Designing a nanobody against a Flavobacterium RidA family protein

The site on this RidA family protein from Flavobacterium is mostly helical, and it mixes small and hydrophobic side chains with lysines, a glutamate, a glutamine and a histidine. The chemical problem is to cover the nonpolar surface while giving the neighboring polar groups suitable partners. The binder is a nanobody of 126 residues. All structures and binding effects here come from computation, and none has been measured experimentally.

Target sequence: MDLKAQTIATFQNLERQLQNCNATFKDVVKMNTYIVNFNPEMDLPIFRKVRKHFLGNENYPASTLVGIQSLGRKEWLIEIEAIAVVQ

Starting nanobody: DVQLVESGGGLVQAGGSLRVSCAASGRTSRLLEMGWFRQAPGKEREFVAAINLLLESTYYADSVKGRFTISRDSAKNTVYLQMNSLKPEDTAVYYCAASKNFLFGNTPRAGLWQYWGQGTQVTVSS

Modelled complex:
């Protein structure tokens, strides 16, 4: 599964986690994104396209995206964590 | 919230071609998968083809691979199935399906698809 597919799966899983807490992406105030062997020229367009699908075009949370060497499993290319505030 | 309307079915001779269309309306911005299933009389509904709307990857049942092509028009939220080299065994009601979930490779599993059209009849005479 390539980076684009893993990015979609990661956002879908995160949305499911938010829904379990009665929240949506609009409640997210911080996101951290980690991409294995990050190439901004190739990987940013992929990430932004998928983010737009799930979060829309505006009011994005404070965001950090960094390249890393590896994740907890060798097949993982991306990991996203988020903090939401629910009122 | 999502409605799917098929069109383009009809009668065609074996060896011929036909294109069916599926227009999606309503709250379509979160759709990730669209595809086609078909059902012949007395048979279970079977997978034909699917397209992922973000990845643009396509999937085909073995029975149609090389003869059918799925495509989309993102400007109109419309998916097409171009059916070439049609055979009598392709005769069925063709159903459009859609999902807001990424199906991962479970596209053949009809139970995972959230929205369905009314179907369009395709009849291939010998």
């Amino acid at each position: 599964m390539d980076l684009k597919a893993q990015t979609i799966a990661t956002f879908q899983n995160l949305e499911r986690q938010l829904q379990n807490c009665n929240a949506t992406f609009k409640d997210v105030v911080k996101m951290n994104t980690y991409i294995v062997n990050f190439n901004p020229e190739m990987d940013l367009p992929i990430f932004r396209k998928v983010r737009k699908h799930f979060l829309g075009n505006e009011n994005y949370p404070a965001s950090t995206l960094v390249g890393i060497q590896s994740l907890g499993r060798k097949e993982w290319l991306i990991e996203i964590e988020a903090i939401a505030v629910v009122q | 919230d999502v409605q799917l309307v098929e069109s383009g079915g009809g009668l065609v001779q074996a060896g011929g071609s036909l294109r069916v269309s599926c227009a999606a309306s309503g709250r379509t911005s979160r759709l990730l998968e669209m595809g086609w299933f078909r059902q012949a009389p007395g048979k279970e509904r079977e997978f034909v083809a699917a397209i992922n709307l973000l990845l643009e990857s396509t999937y085909y049942a073995d029975s149609v691979k090389g003869r059918f092509t799925i495509s989309r028009d993102s400007a109109k939220n419309t998916v097409y199935l171009q059916m070439n080299s049609l055979k009598p065994e392709d005769t069925a009601v063709y159903y459009c399906a859609a999902s807001k979930n990424f199906l991962f490779g479970n596209t053949p599993r009809a139970g995972l698809w959230q929205y369905w059209g009314q179907g369009t009849q395709v009849t291939v005479s010998s």

Residues are numbered sequentially along each chain, without an antibody numbering scheme. The nanobody approaches with all three of its binding loops, CDR1, CDR2 and CDR3. Each step edits the working design, meaning the best one so far, and is judged against it.

Step 1. Binder Leu31, in CDR1, only grazes target His53. What happens when L31I moves its branch point closer to the backbone?

Prediction: Computed binding goes down, and the variant has no reliable pose. So faint a contact does not explain the loss, though isoleucine may suit the loop's shape less well. The starting nanobody remains the working design.

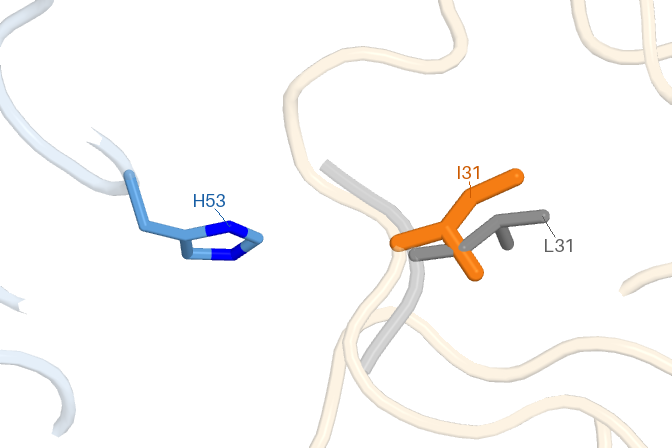
L31I near target His53, with the old side chain in gray, the new one in orange and target residues in blue. Each close-up shows one of several predicted models, with close polar atoms joined by dashes; only those that persist from model to model count as bonds in the text.

Step 2. Binder Arg30, in CDR1, forms a salt bridge with target Glu15, makes a backbone hydrogen bond to His53 and lies against His53 and Phe54. How does the charge reversal R30E fare?

Prediction: The modelled interface deteriorates sharply, leaving no dependable pose. Glutamate cannot keep the salt bridge and would probably repel Glu15. Arg30 stays.

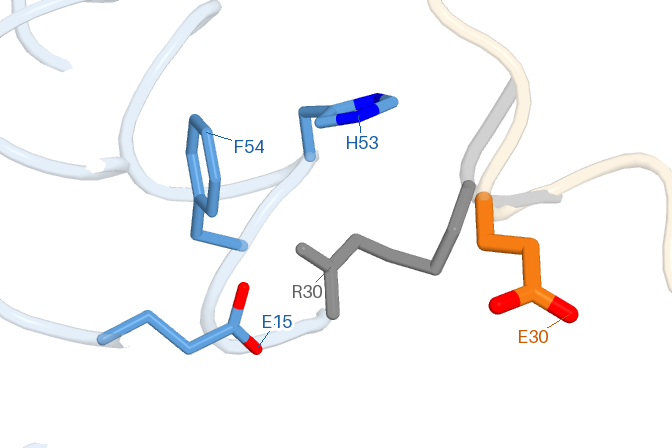
R30E laid onto the earlier design's pose, with target Glu15, His53 and Phe54.

Step 3. Binder Leu32, also in CDR1, rests against target His53. What does the longer, positively charged side chain of L32R do?

Prediction: The edit is predicted to impair binding severely, and the binder cannot be placed with confidence. A plausible reason is that this spot is too sheltered for a charge, which is costly to strip of water. Leu32 is retained.

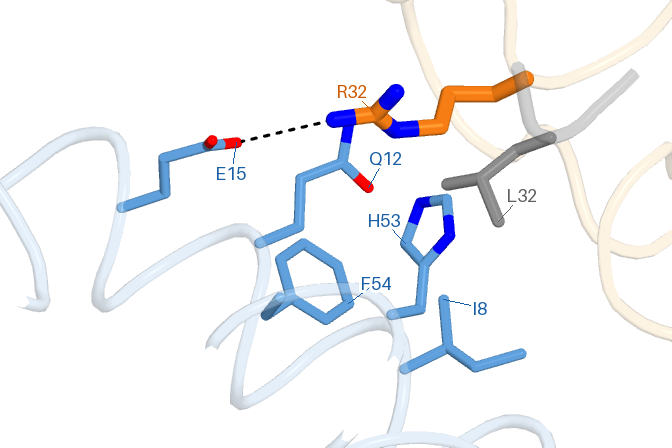
L32R with target Ile8, Gln12, Glu15, His53 and Phe54.

Step 4. Binder Asn101, in CDR3, makes only glancing contact with target Gln12. What follows when N101L replaces its amide with a hydrocarbon of similar size?

Prediction: Computed binding goes up. Leu101 packs against Gln12, probably because even a polar residue like glutamine has methylene groups for a nonpolar neighbor to cover. N101L joins the working design.

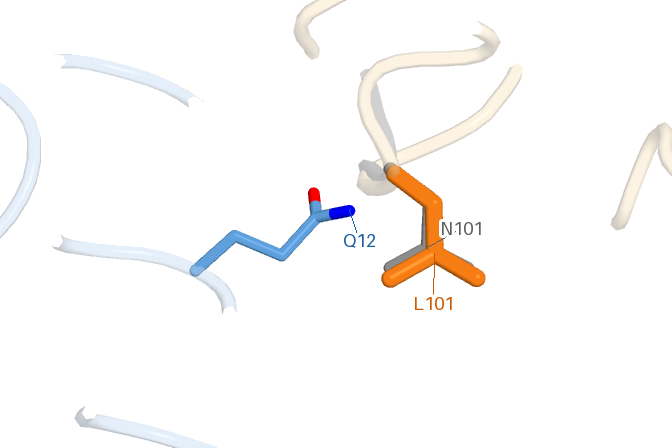
N101L beside target Gln12.

Step 5. In the working design, binder Leu32 contacts target Ile8 and His53. Binder Phe102, in CDR3, lies on Ala5 and Ile8 and makes a backbone hydrogen bond to Gln12. What is the effect of L32P together with F102R?

Prediction: Computed binding falls steeply, with no trustworthy pose. Proline could distort CDR1, and arginine would bring a charge onto a nonpolar patch, but the two effects cannot be separated here. Neither edit is kept.

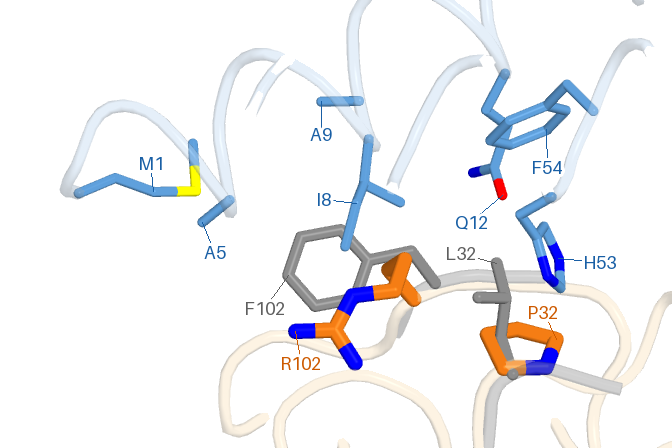
L32P and F102R laid onto the earlier design's pose, with target residues including Ala5, Ile8, Gln12 and His53.

Step 6. The edit F102L keeps binder position 102 hydrophobic but removes its ring. How does leucine compare with phenylalanine over target Ala5, Ile8 and Gln12?

Prediction: The modelled interface deteriorates greatly, and no clear pose emerges. Hydrophobicity alone seems insufficient, and a broad, flat ring may be needed to cover this face of the helix. Phe102 remains.

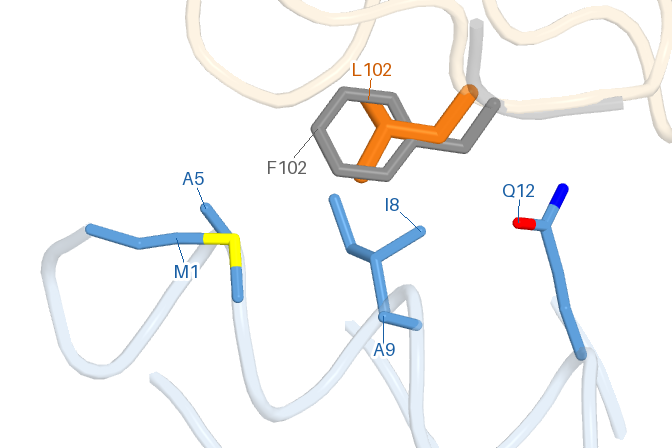
F102L with target Met1, Ala5, Ile8, Ala9 and Gln12.

Step 7. Binder Leu32 spans target Ile8 and His53. What changes when L32I swaps it for its isomer?

Prediction: This edit is predicted to impair binding. Ile32 still meets His53 but loses Ile8, which suggests that branching next to the backbone gives a poorer fit between the two. The working design keeps leucine.

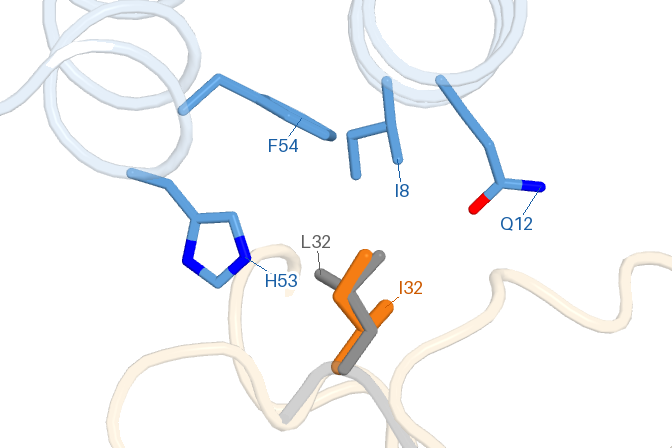
L32I with target Ile8, Gln12, His53 and Phe54.

Step 8. How does L32Q, which is polar but uncharged, fare in the same binder position between target Ile8 and His53?

Prediction: Computed binding goes down a long way, and the pose becomes uncertain. Taken with the arginine result, this suggests that the position dislikes polar groups generally, charged or otherwise. The edit is dropped.

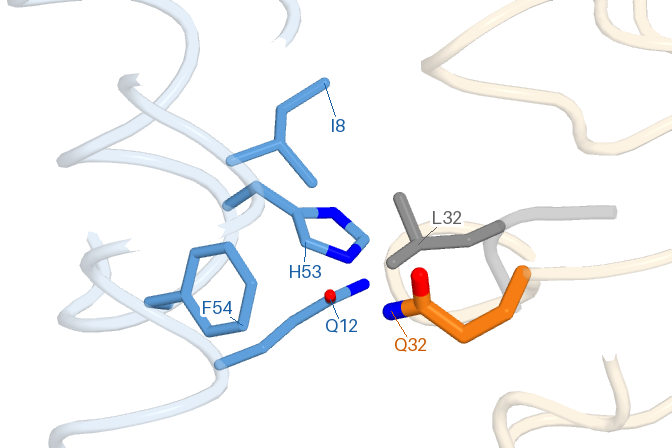
L32Q with target Ile8, Gln12, His53 and Phe54.

Step 9. Binder Ser29, in CDR1, just brushes target His53. What does the somewhat larger amide of S29N bring?

Prediction: Computed binding is essentially unchanged. Asn29 likewise only skims His53 and seems too short to find a hydrogen-bond partner. Ser29 stays in the working design.

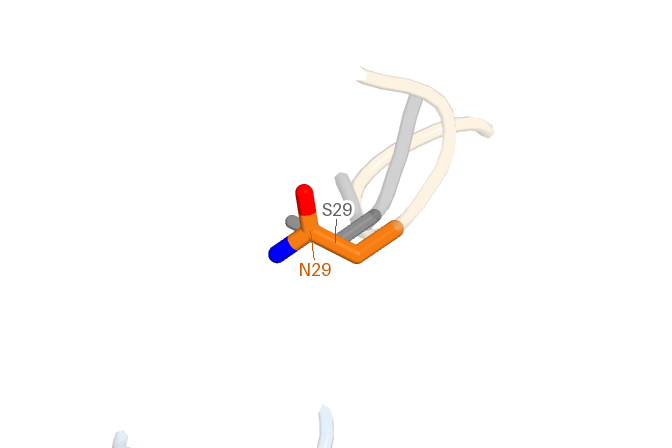
S29N, with no target residue close enough to be drawn.

Step 10. Binder Phe104, in CDR3, lies against target Met1 and Ala9. What happens when F104G removes the side chain entirely?

Prediction: The modelled interface holds roughly level, although Gly104 has no lasting contact with the target. The ring's contacts apparently contribute little, perhaps because they lie at the rim, by the end of the target chain. With no clear gain, Phe104 is retained.

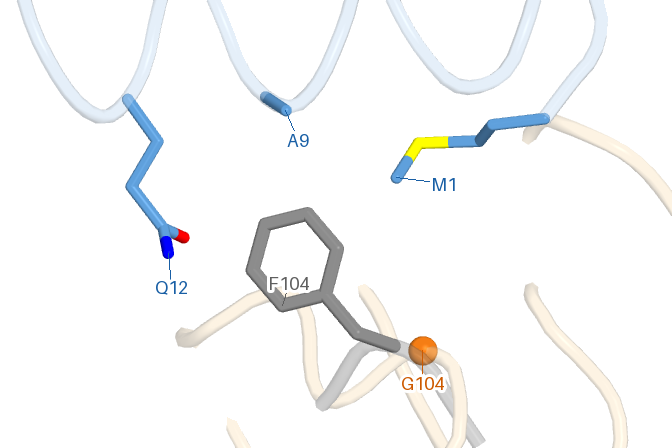
F104G with target Met1, Ala9 and Gln12.

Step 11. Binder Arg30 pairs with target Glu15 and leans on His53 and Phe54. What comes of R30S, which leaves a small, neutral side chain?

Prediction: Computed binding goes down and the pose is unreliable, though the loss is milder than with glutamate. This fits the idea that both edits give up the salt bridge and the long side chain's packing, while glutamate adds repulsion. Arg30 is kept.

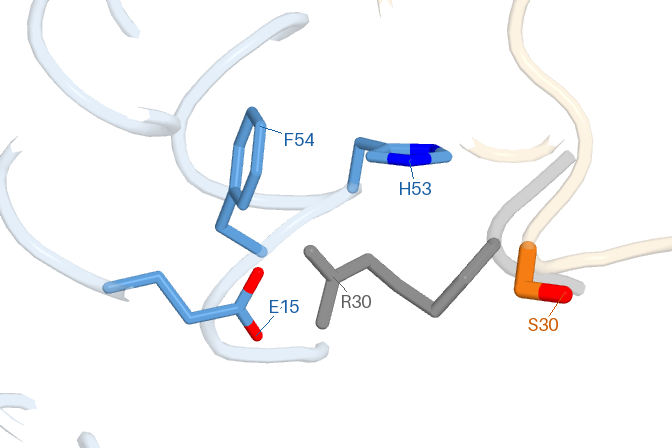
R30S with target Glu15, His53 and Phe54.

Step 12. Binder Phe102 covers target Ala5 and Ile8 and hydrogen bonds through the backbone to Gln12. How does the compact, branched side chain of F102V perform?

Prediction: A large drop in computed binding follows, with no settled pose. Like leucine, valine probably cannot supply the surface that the ring does. The working design is unchanged.

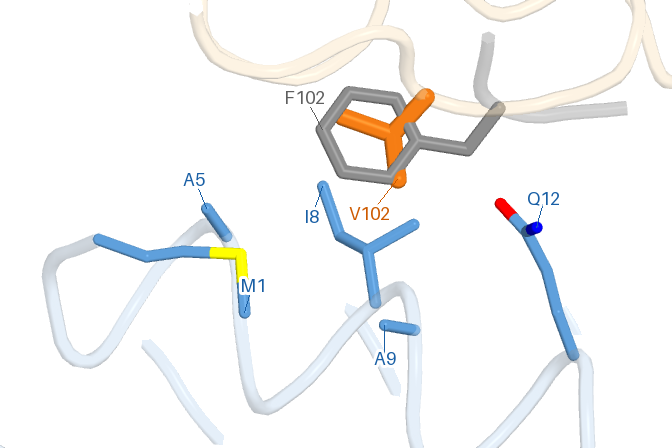
F102V with target Met1, Ala5, Ile8, Ala9 and Gln12.

Step 13. Binder Ser29 has only its faint contact with target His53. What does S29R do with a long, positively charged side chain?

Prediction: The modelled interface improves. Arg29 hydrogen bonds to the backbone of target Lys52 and His53. These residues lie near the end of a helix, where carbonyl groups are often free, and arginine probably has the reach that serine and asparagine lack. S29R is carried forward.

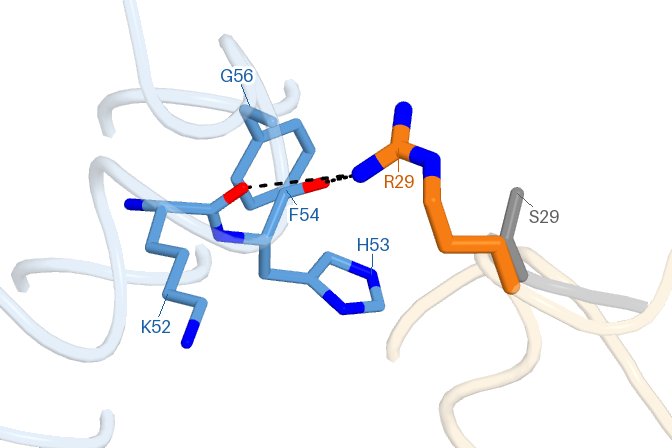
S29R with target Lys52, His53, Phe54 and Gly56.

Step 14. Binder Leu31 grazes target His53, while binder Phe102 now touches Met1, Ala5, Ile8 and Ala9 and keeps its backbone hydrogen bond to Gln12. What results from combining L31D and F102L?

Prediction: The pair is predicted to impair binding heavily, and no convincing pose is found. F102L did comparable harm alone in an earlier design, so it could account for the loss, and the effect of aspartate remains unknown. Both edits are set aside.

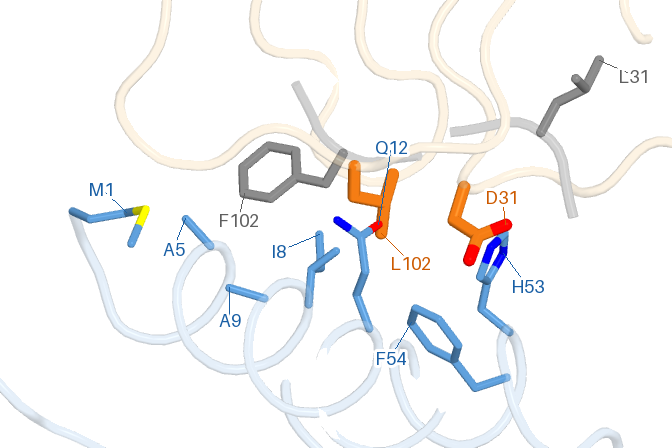
L31D and F102L laid onto the earlier design's pose, with target residues including Ala5, Ile8, Gln12 and His53.

Step 15. Binder Leu54, in CDR2, makes a backbone hydrogen bond to target Lys4 and sits against Ile8, Lys49 and His53. How does the unbranched side chain of L54M fare?

Prediction: The edit is predicted to improve binding. Met54 keeps the hydrogen bond and the contacts with Ile8 and His53, and it adds packing against Lys4 and Val50 while losing Lys49 in this model. Its length and flexibility probably let it settle further between the target's helices. L54M enters the working design.

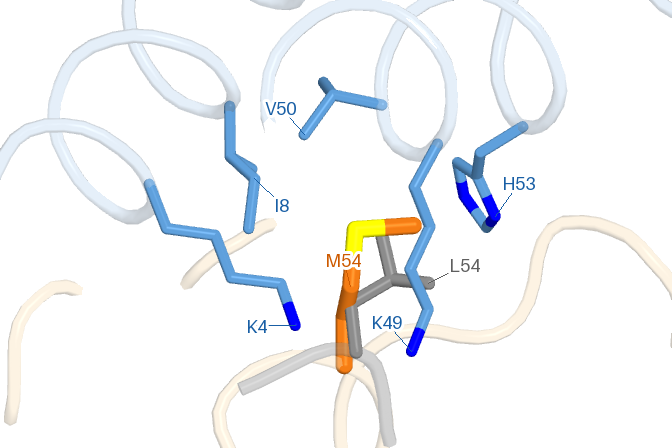
L54M with target Lys4, Ile8, Lys49, Val50 and His53.

Step 16. Binder Leu32 now contacts only target His53, and binder Phe102 lies across Met1, Ala5, Ile8 and Ala9, with its backbone hydrogen bond to Gln12. What do L32M and F102Y do together?

Prediction: Computed binding goes up. Met32 reaches both Ile8 and His53, while Tyr102 keeps Ile8 and the hydrogen bond but no longer packs against Met1, Ala5 or Ala9. The pair preserves a nonpolar chain at 32 and a ring at 102, which may be why it suits the site, but neither edit can be credited alone. Both are kept.

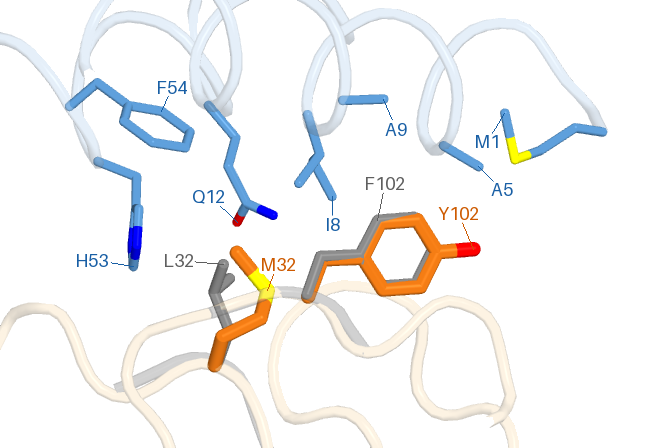
L32M and F102Y with target residues including Ile8, Gln12, His53 and Phe54.

The best design overall carries S29R, L32M, L54M, N101L and F102Y. Its computed binding is far better than that of the starting nanobody, and its interface is modelled with confidence.

Final nanobody: DVQLVESGGGLVQAGGSLRVSCAASGRTRRLMEMGWFRQAPGKEREFVAAINLMLESTYYADSVKGRFTISRDSAKNTVYLQMNSLKPEDTAVYYCAASKLYLFGNTPRAGLWQYWGQGTQVTVSS

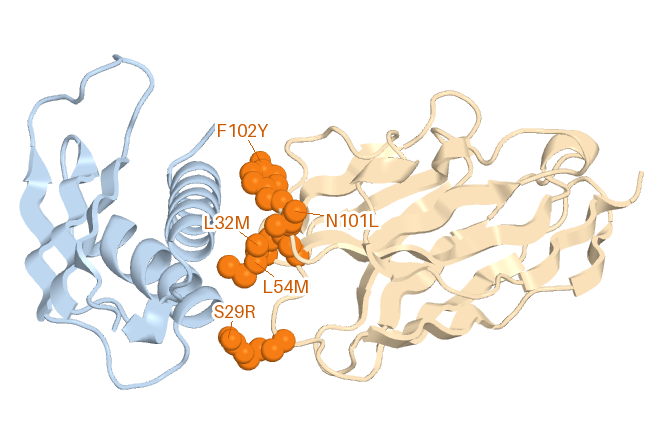
The whole final complex, with the target in pale blue, the binder in pale orange and the side chains that differ from the start as orange spheres.

The predictions favor a binder that surrounds target Ile8 and His53 with nonpolar surface. That means methionine or leucine at binder position 32, methionine at 54 and an aromatic ring at 102, with leucine at 101 against target Gln12. Binder Leu55 also contacts target Lys4, Ala5 and Ile8, though it is never varied. Beside this core, the predictions favor arginine at binder position 30 to pair with target Glu15, and another at 29 to reach the backbone of target Lys52 and His53. The ring at binder position 104 appears dispensable. They weigh against an acidic or small residue at 30, isoleucine at 31 or 32, polar or charged side chains at 32, and smaller aliphatic replacements for the ring at 102.